# Fitting an antibody Fv to a strand and helix of a STAS protein

This site asks a binder to pair with exposed strand backbone, cover the nonpolar side chains between strand and helix, and accommodate a rim of charged residues. The target is the sulfate transporter/anti-sigma-factor antagonist (STAS) protein from Rhodospirillales. All structures and binding effects here are computed, not measured.

Target sequence: MARAPTVVIGFTGAATIRQADDIARQLKQALESSDRIEVDCSGLTEVDVAFIQLILAACKSAEAAGKVLSLSAPAGGALLEILTICGAQDGSRAQFWLEGRTA

Starting Fv: VH: EVQLVQSGAEVKEPGSSVKVSCKASGGTFSIYGISWVRQAPGQGLEWMGVIILKYDILNYAQKFQGRVTITADESTTTVYMELSSLRSDDTALYYCARGAHEGNVIIVGQQWFDPWGQGTLVTVSS VL: AIRMTQSPSSLSASVGDRVTITCRASQSILELLNWYQQKPGKAPKVLIYGASSLQSGVPSRFSGSGSGTDFTLTISRLQPEDFATYYCQQNFNDEPSFGGGTKVEIK

The predicted pose of the binder on its target:
Amino acid sequence: MARAPTVVIGFTGAATIRQADDIARQLKQALESSDRIEVDCSGLTEVDVAFIQLILAACKSAEAAGKVLSLSAPAGGALLEILTICGAQDGSRAQFWLEGRTA
Amino acid sequence: EVQLVQSGAEVKEPGSSVKVSCKASGGTFSIYGISWVRQAPGQGLEWMGVIILKYDILNYAQKFQGRVTITADESTTTVYMELSSLRSDDTALYYCARGAHEGNVIIVGQQWFDPWGQGTLVTVSS
Amino acid sequence: AIRMTQSPSSLSASVGDRVTITCRASQSILELLNWYQQKPGKAPKVLIYGASSLQSGVPSRFSGSGSGTDFTLTISRLQPEDFATYYCQQNFNDEPSFGGGTKVEIK
Repeated sequence: MARAPTVVIGFTGAATIRQADDIARQLKQALESSDRIEVDCSGLTEVDVAFIQLILAACKSAEAAGKVLSLSAPAGGALLEILTICGAQDGSRAQFWLEGRTA
Repeated sequence: EVQLVQSGAEVKEPGSSVKVSCKASGGTFSIYGISWVRQAPGQGLEWMGVIILKYDILNYAQKFQGRVTITADESTTTVYMELSSLRSDDTALYYCARGAHEGNVIIVGQQWFDPWGQGTLVTVSS
Repeated sequence: AIRMTQSPSSLSASVGDRVTITCRASQSILELLNWYQQKPGKAPKVLIYGASSLQSGVPSRFSGSGSGTDFTLTISRLQPEDFATYYCQQNFNDEPSFGGGTKVEIK
């Protein structure tokens, strides 16, 4: 019965280099407080490569700590657009970005 | 600038139920939690439960499990709290409160409360 | 639920005094601790979130500190409008809970 609750991290509006420090801090806090983290990118309207790098870094941190980090839904909108430009959807993490968790 | 406006004061008999409304205006409704917190006369604050529509979250404090029901009507951006089997020690001010967040990141379920409704006094006659 | 123990339950102070209120959690809550001010007949108002982050519009004489189980709210120079009841609240898990409150009264 005792399971760590899943922490959901929602992003709204812009997630770019300008928000990178705040996003990094809050991702770290979420990883410290739970073994299962779900990232909801559905509210993003502006994304850049900095956000992609922050999420990938969080994935590596979760793996190193034996924790699970997933998307709540497959990448879409502004996020998918940046992933396509960067070619990241063809990389080693393509399944993470494109097959996210449906609710 | 979100505002929470609650329904008016109620006087109830023991054994009955009360349903308090909380209408949210301004800002996004479904992604933030709306919690209910009560305060008996001269007493502290007591969290009762939360609803978060986007994530299908509905959590109740263990003390109120089985007596409290929180529902929402997204079309009117209104949340309702119903407390059943009322007794005299349920006399309290009932607040709704919205979960708050920092910047463009929302950690669901780890929110503080801002803003609060004005409170609804429920008096259970003895 | 996580028990939050506030002390003192009440205190008397003069304008200009430095006031310290403490809050202890029954288990580690990291820095997931918030402080509220409530004046008679009014809803609570958040002062501090995340143990030490000052809410916009709150005077800088309010400060918060602590992590783990022990937390402190400090008012550096008490003003007439600061006479109120103060509550801590943890948001670490899915059942938030409040401390019992600290009433700050004029001496």

Numbering is sequential along each chain. In the starting model, CDR-H3 residues VH Asn104, Ile106 and Val108 form backbone hydrogen bonds with target Thr12, Gly10 and Val8, respectively. Each trial is compared with the reference, the best design so far.

## Trial 1: aspartate in place of both VH Glu102 and VH Val108

VH Glu102 forms a salt bridge with target Arg25, while VH Val108 pairs with and rests against target Val8. Should the binder carry both aspartates, its predicted affinity will fall sharply. No reliable pose emerges. A shortened acid or a charge beside a nonpolar residue could be responsible.

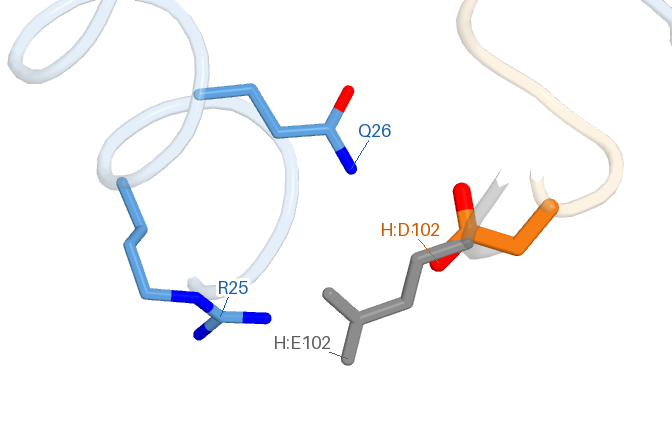
Aspartate (orange) in place of VH Glu102 (gray), with target Arg25 and Gln26 (blue). Here and below, any dashes link polar atoms that lie close in one sampled model; some don't hold up in repeat predictions, and the text doesn't count them.

## Trial 2: glycine in place of VH Val108

VH Val108 meets target Val8 through both backbone and side chain. Against the target, glycine makes for a much worse predicted binder. The model cannot settle on a complex, probably because glycine removes the packing and loosens a segment that valine keeps extended.

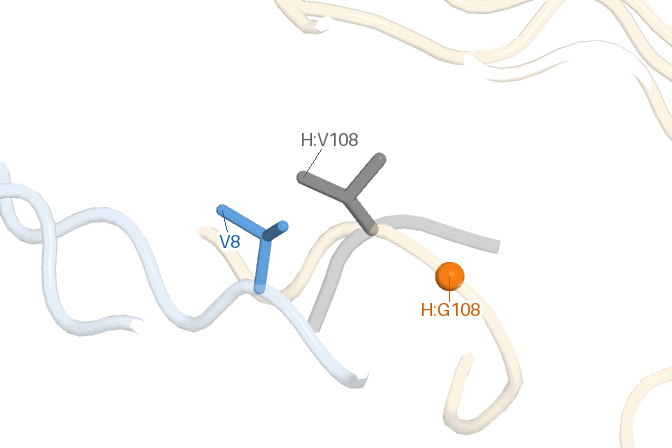
Glycine in place of VH Val108, with target Val8.

## Trial 3: alanine in place of VH Gly99, valine in place of VL Ile29

Neither original residue holds a lasting target contact. Under these mutations, modelled binding is essentially unaffected, and the reference stays. The replacements also lie off the interface, which may explain the tolerance.

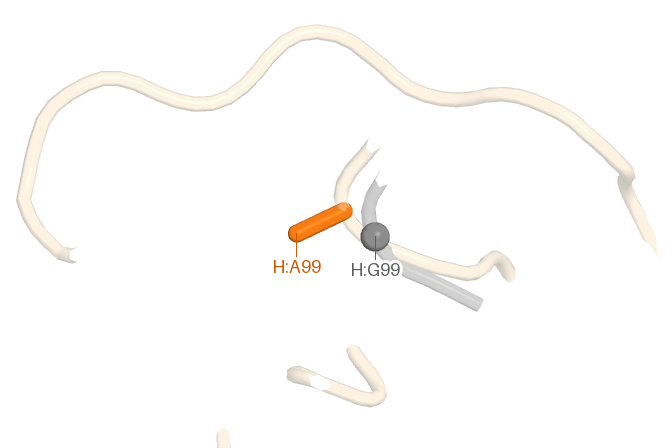
Alanine in place of VH Gly99, with no target residue close enough to draw.

## Trial 4: glycine in place of VH Val108, phenylalanine in place of VL Leu30

VH Val108 lies against target Val8, and VL Leu30 against target Glu32 and Ser33 on the helix. The pair seems to diminish predicted affinity greatly, leaving the pose uncertain. Glycine alone does likewise, so the phenylalanine cannot be judged.

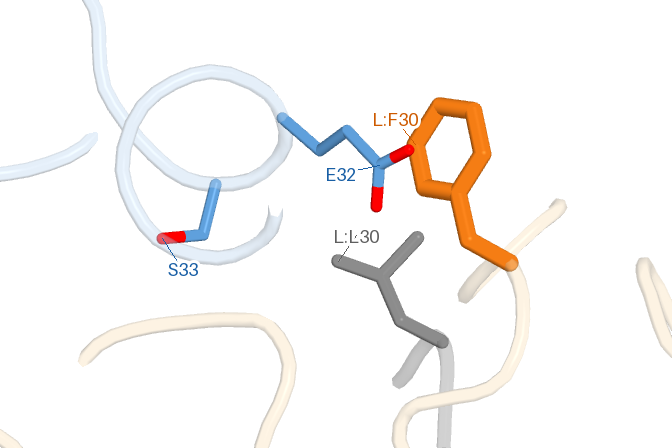
Phenylalanine in place of VL Leu30, with target Glu32 and Ser33.

## Trial 5: glutamate in place of both VH Tyr55 and VH Gln110

VH Tyr55, in CDR-H2, covers target Val8 and Asp40 and hydrogen-bonds to the latter. VH Gln110 hydrogen-bonds to target Ser33. Swapped into the reference, the glutamates severely impair computed binding. No dependable pose remains, but repulsion from target Asp40 or Glu32 is plausible.

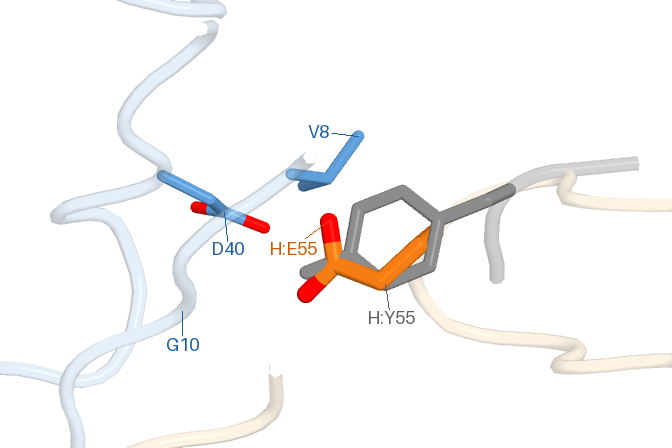
Glutamate in place of VH Tyr55, with target Val8, Gly10 and Asp40.

## Trial 6: phenylalanine in place of VH Tyr55, glutamate in place of VL Leu30

VH Tyr55 hydrogen-bonds to target Asp40, and VL Leu30 leans on target Glu32 and Ser33. Should the binder carry both mutations, its affinity is expected to fall steeply. The contacts are unresolved. Losing the hydroxyl, adding an acid beside target Glu32, or both may be costly.

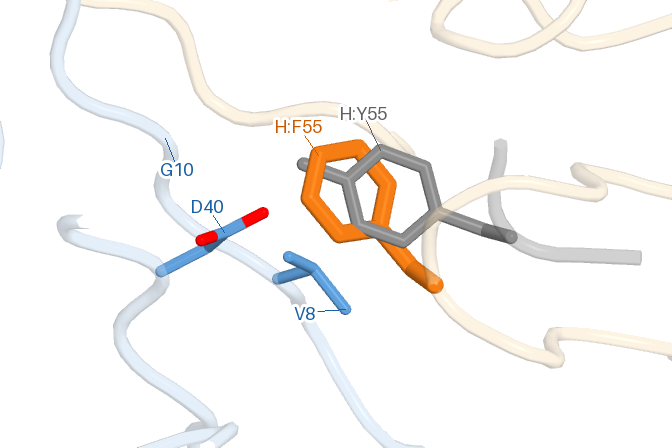
Phenylalanine in place of VH Tyr55, with target Val8, Gly10 and Asp40.

## Trial 7: threonine in place of VH Tyr55

The tyrosine spans target Val8 and Asp40. Against the target, threonine makes for a far worse binder in the model, with no trustworthy pose. It keeps a hydroxyl but probably lacks the ring's reach and packing surface.

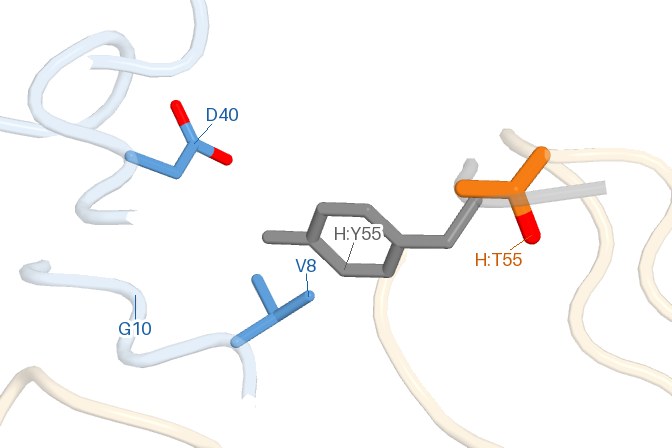
Threonine in place of VH Tyr55, laid onto the reference pose, with target Val8, Gly10 and Asp40.

## Trial 8: asparagine in place of VH Tyr55, methionine in place of VL Leu32

VH Tyr55 engages target Val8 and Asp40, while VL Leu32 grazes target Gln29. Under these mutations, predicted binding is worse. The asparagine hydrogen-bonds to target Asp40 but loses the ring's packing, and the methionine still only brushes Gln29. This suggests that the hydrogen bond alone is insufficient, although the mutations are not separated.

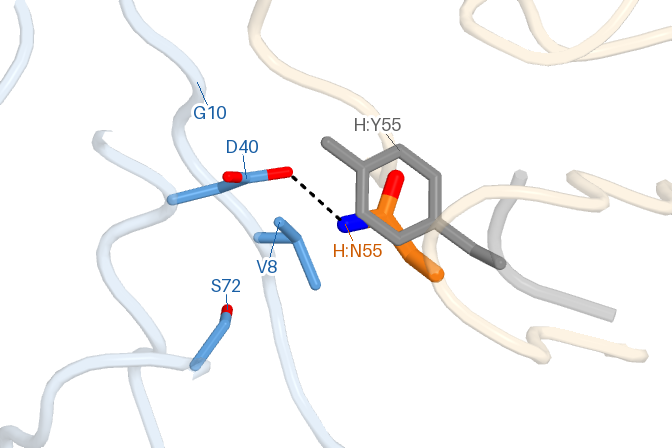
Asparagine in place of VH Tyr55, with target Val8, Gly10, Asp40 and Ser72.

## Trial 9: arginine in place of VH Ser30, valine in place of VH Ile52

Neither VH Ser30 in CDR-H1 nor VH Ile52 in CDR-H2 consistently reaches the target. The pair seems to enhance predicted affinity, and both mutations enter the reference. The new residues make no stable target contact either, so the contacts do not explain the gain.

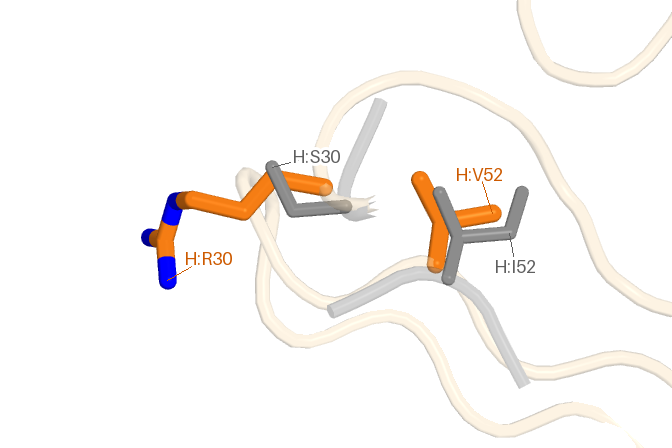
Arginine in place of VH Ser30 and valine in place of VH Ile52, with no target residue close enough to draw.

## Trial 10: leucine in place of VH Gly109, arginine in place of VH Gln110

VH Gly109 has no regular target partner, and VH Gln110 hydrogen-bonds to target Ser33. Swapped into the reference, the mutations boost modelled binding, and both are carried forward.

The leucine makes no lasting contact, and the arginine only skims target Pro5, Val7 and Ser33. Farther along CDR-H3, VH Ile106 gains packing against target Thr12, while VH Asn104 loses a hydrogen bond to that residue but keeps its backbone pairing. The loop may be settling differently, though neither mutation can be credited alone.

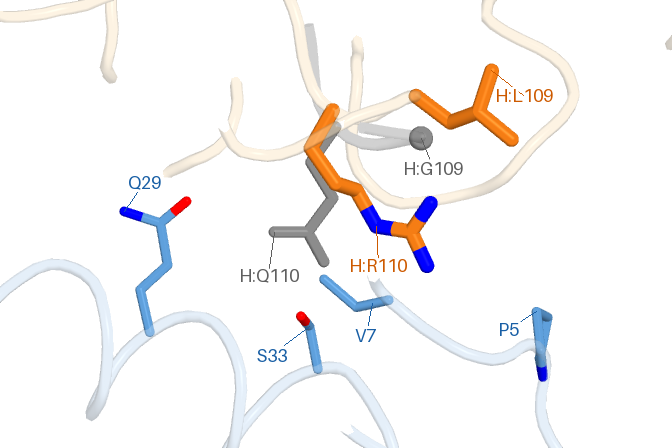
Arginine in place of VH Gln110 and leucine in place of VH Gly109, with target Pro5, Val7, Gln29 and Ser33.

## Trial 11: phenylalanine in place of VL Leu32

In the current reference, this CDR-L1 leucine rests on target Gln29. Should the binder carry phenylalanine, its predicted affinity will rise, so the mutation joins the reference.

The ring covers target Gln29 and Ser33, while VL Leu30 lets go of Ser33. VH Val105 and Ile107 pick up packing against target Ile9, as seen in the starting model, and Ile107 also reaches target Ala30. The broader side chain probably fits the helix surface better and helps seat CDR-H3.

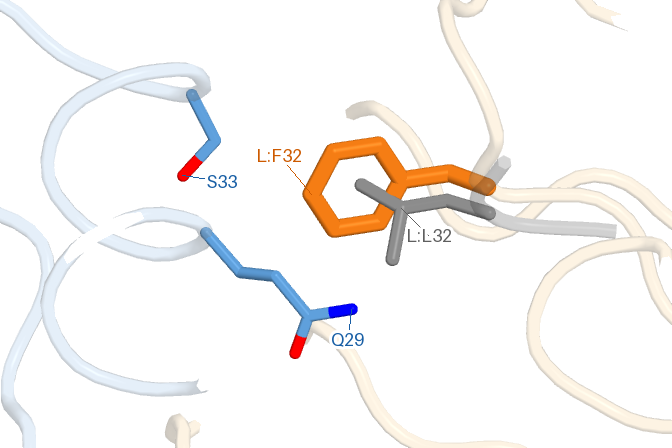
Phenylalanine in place of VL Leu32, with target Gln29 and Ser33.

## Trial 12: isoleucine in place of VL Glu31, threonine in place of VL Asn91

VL Glu31 sits near the like charge of target Glu32, and VL Asn91 has no persistent target contact. Against the target, the pair makes for an essentially unchanged predicted binder and is not kept. The isoleucine brushes target Gln29, and the threonine stays clear. Removing the acid brings no evident benefit, perhaps because solvent already screens the repulsion.

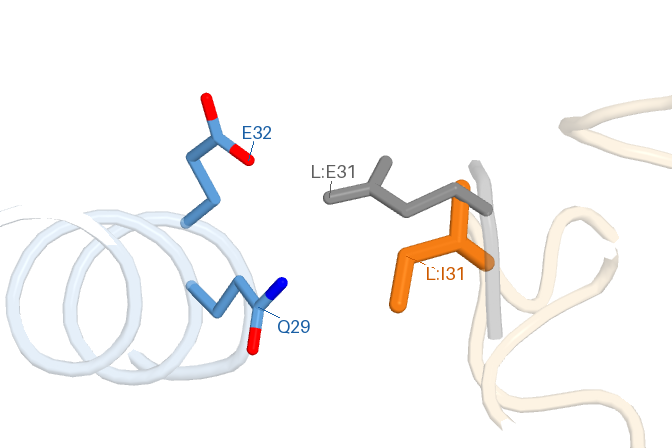
Isoleucine in place of VL Glu31, with target Gln29 and Glu32.

## Trial 13: serine in place of VH Thr28, valine in place of VL Ile29

Both positions lie outside the contact surface. Under these mutations, computed binding is about the same, and the reference stands. Neither smaller side chain engages the target, so the trimming probably goes unfelt.

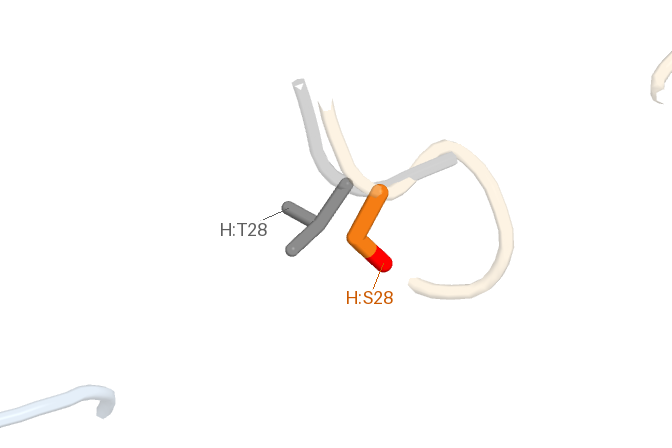
Serine in place of VH Thr28, with no target residue close enough to draw.

## Trial 14: aspartate in place of VH Asn104

VH Asn104 pairs with the backbone of target Thr12, lies against Gly13 and hydrogen-bonds to the backbone of Ala14. Aspartate seems to diminish predicted affinity drastically.

It keeps the pairing and adds contact with target Thr12, but loses Gly13 and Ala14. Elsewhere, VH Val105 leaves target Ile9, VH Glu102 loses its hydrogen bond with target Gln26, and VH Leu109 meets target Pro5. A likely cause is that the carboxylate, unlike the amide, cannot donate a hydrogen bond to the target loop.

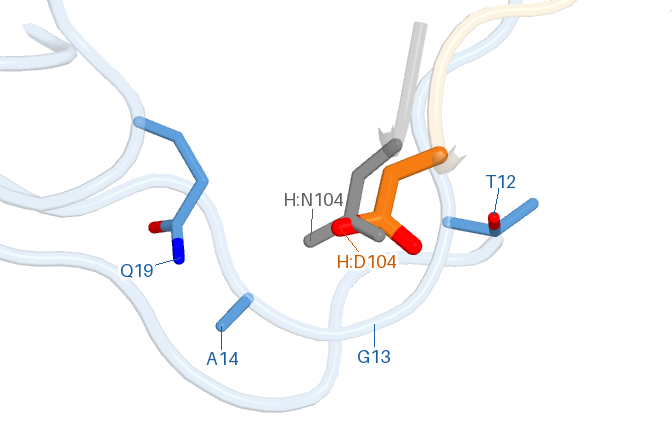
Aspartate in place of VH Asn104, with target Thr12, Gly13, Ala14 and Gln19.

## Trial 15: methionine in place of VH Gly103, isoleucine in place of VL Leu30

VH Gly103 lightly touches target Thr12, and VL Leu30 rests against target Glu32. Swapped into the reference, the pair greatly impairs predicted binding. The methionine reaches target Asp22 and the isoleucine retains Glu32, so the contacts give no clear explanation. CDR-H3 may need glycine's backbone freedom, but that mutation is not isolated.

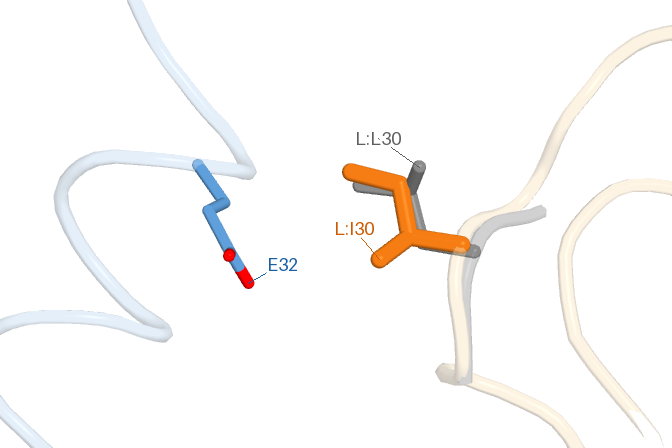
Isoleucine in place of VL Leu30, with target Glu32.

## Trial 16: serine in place of VH Thr28

This CDR-H1 threonine has no regular target partner. Should the binder carry serine, its predicted affinity will hold steady, and the reference is retained. Serine also stays off the target, consistent with trial 13.

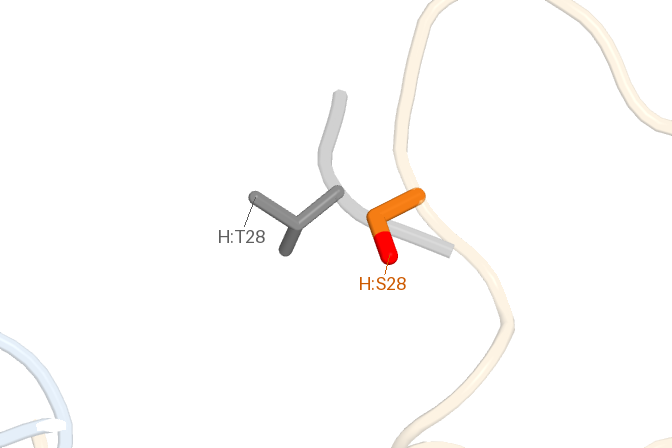
Serine in place of VH Thr28, with no target residue near enough to show.

## Trial 17: isoleucine in place of VH Val105

VH Val105 nestles between target Ile9 and Phe11 on the strand and Ile23 and Gln26 on the helix. Against the target, isoleucine makes for a much worse predicted binder.

It trades target Ile9 for Asp22, and VH Ile107 loses target Ala30. Hydrogen bonds shift around VH Glu102 and Asn104, and VL Leu30 regains target Ser33. The pocket is probably too tight for an extra carbon, which displaces the loop.

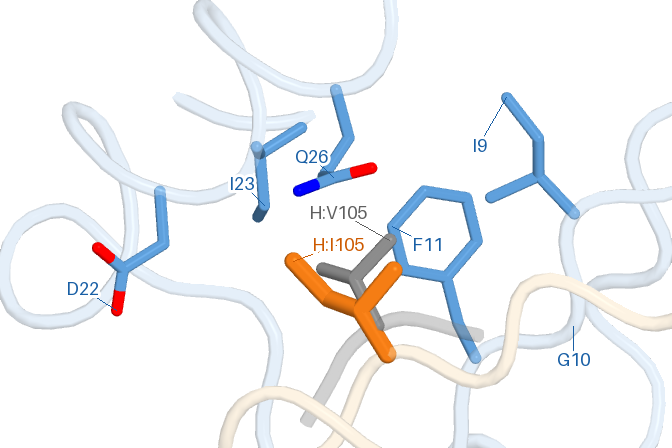
Isoleucine in place of VH Val105, with target Ile9, Gly10, Phe11, Asp22, Ile23 and Gln26.

## The resulting design

The best design is the reference from trial 11, predicted to bind far better than the start and modelled with a confident interface. It carries VH Arg30, Val52, Leu109 and Arg110, plus VL Phe32.

Final Fv: VH: EVQLVQSGAEVKEPGSSVKVSCKASGGTFRIYGISWVRQAPGQGLEWMGVIVLKYDILNYAQKFQGRVTITADESTTTVYMELSSLRSDDTALYYCARGAHEGNVIIVLRQWFDPWGQGTLVTVSS VL: AIRMTQSPSSLSASVGDRVTITCRASQSILEFLNWYQQKPGKAPKVLIYGASSLQSGVPSRFSGSGSGTDFTLTISRLQPEDFATYYCQQNFNDEPSFGGGTKVEIK

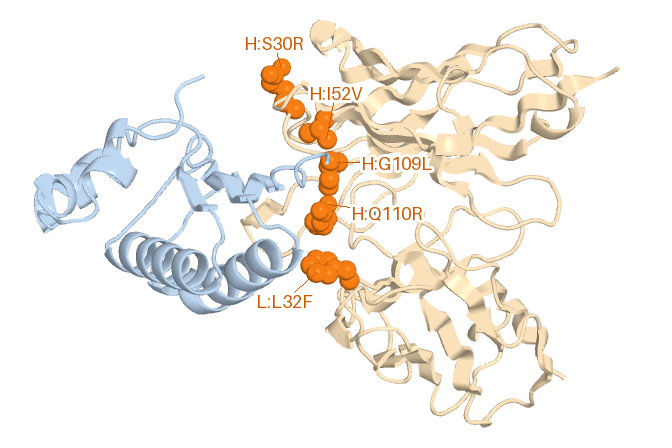
The whole final complex, with the target pale blue, the binder pale orange and side chains that differ from the start as orange spheres.

## What this target wants from a binder

The predictions favor an extended CDR-H3 paired with the target strand, with an amide at VH Asn104, a compact nonpolar side chain at VH Val105 and a strand-forming one at VH Val108. VH Ile106 and Ile107 add packing, though neither is varied.

Beside the strand, they favor VH Tyr55, which combines ring packing with a hydrogen bond to target Asp40. Salt bridges join VH Lys54 to target Asp40 and VH Glu102 to target Arg25, but are not tested alone. Over the helix, phenylalanine is preferred to leucine at VL position 32. VH Arg30 with Val52, and VH Leu109 with Arg110, are supported only as pairs.

The predictions argue against aspartate at VH 104, isoleucine at VH 105, glycine at VH 108 and short side chains at VH 55. Evidence from paired mutations also discourages new acids near target Val8, Glu32 or Asp40, and bulk at VH Gly103.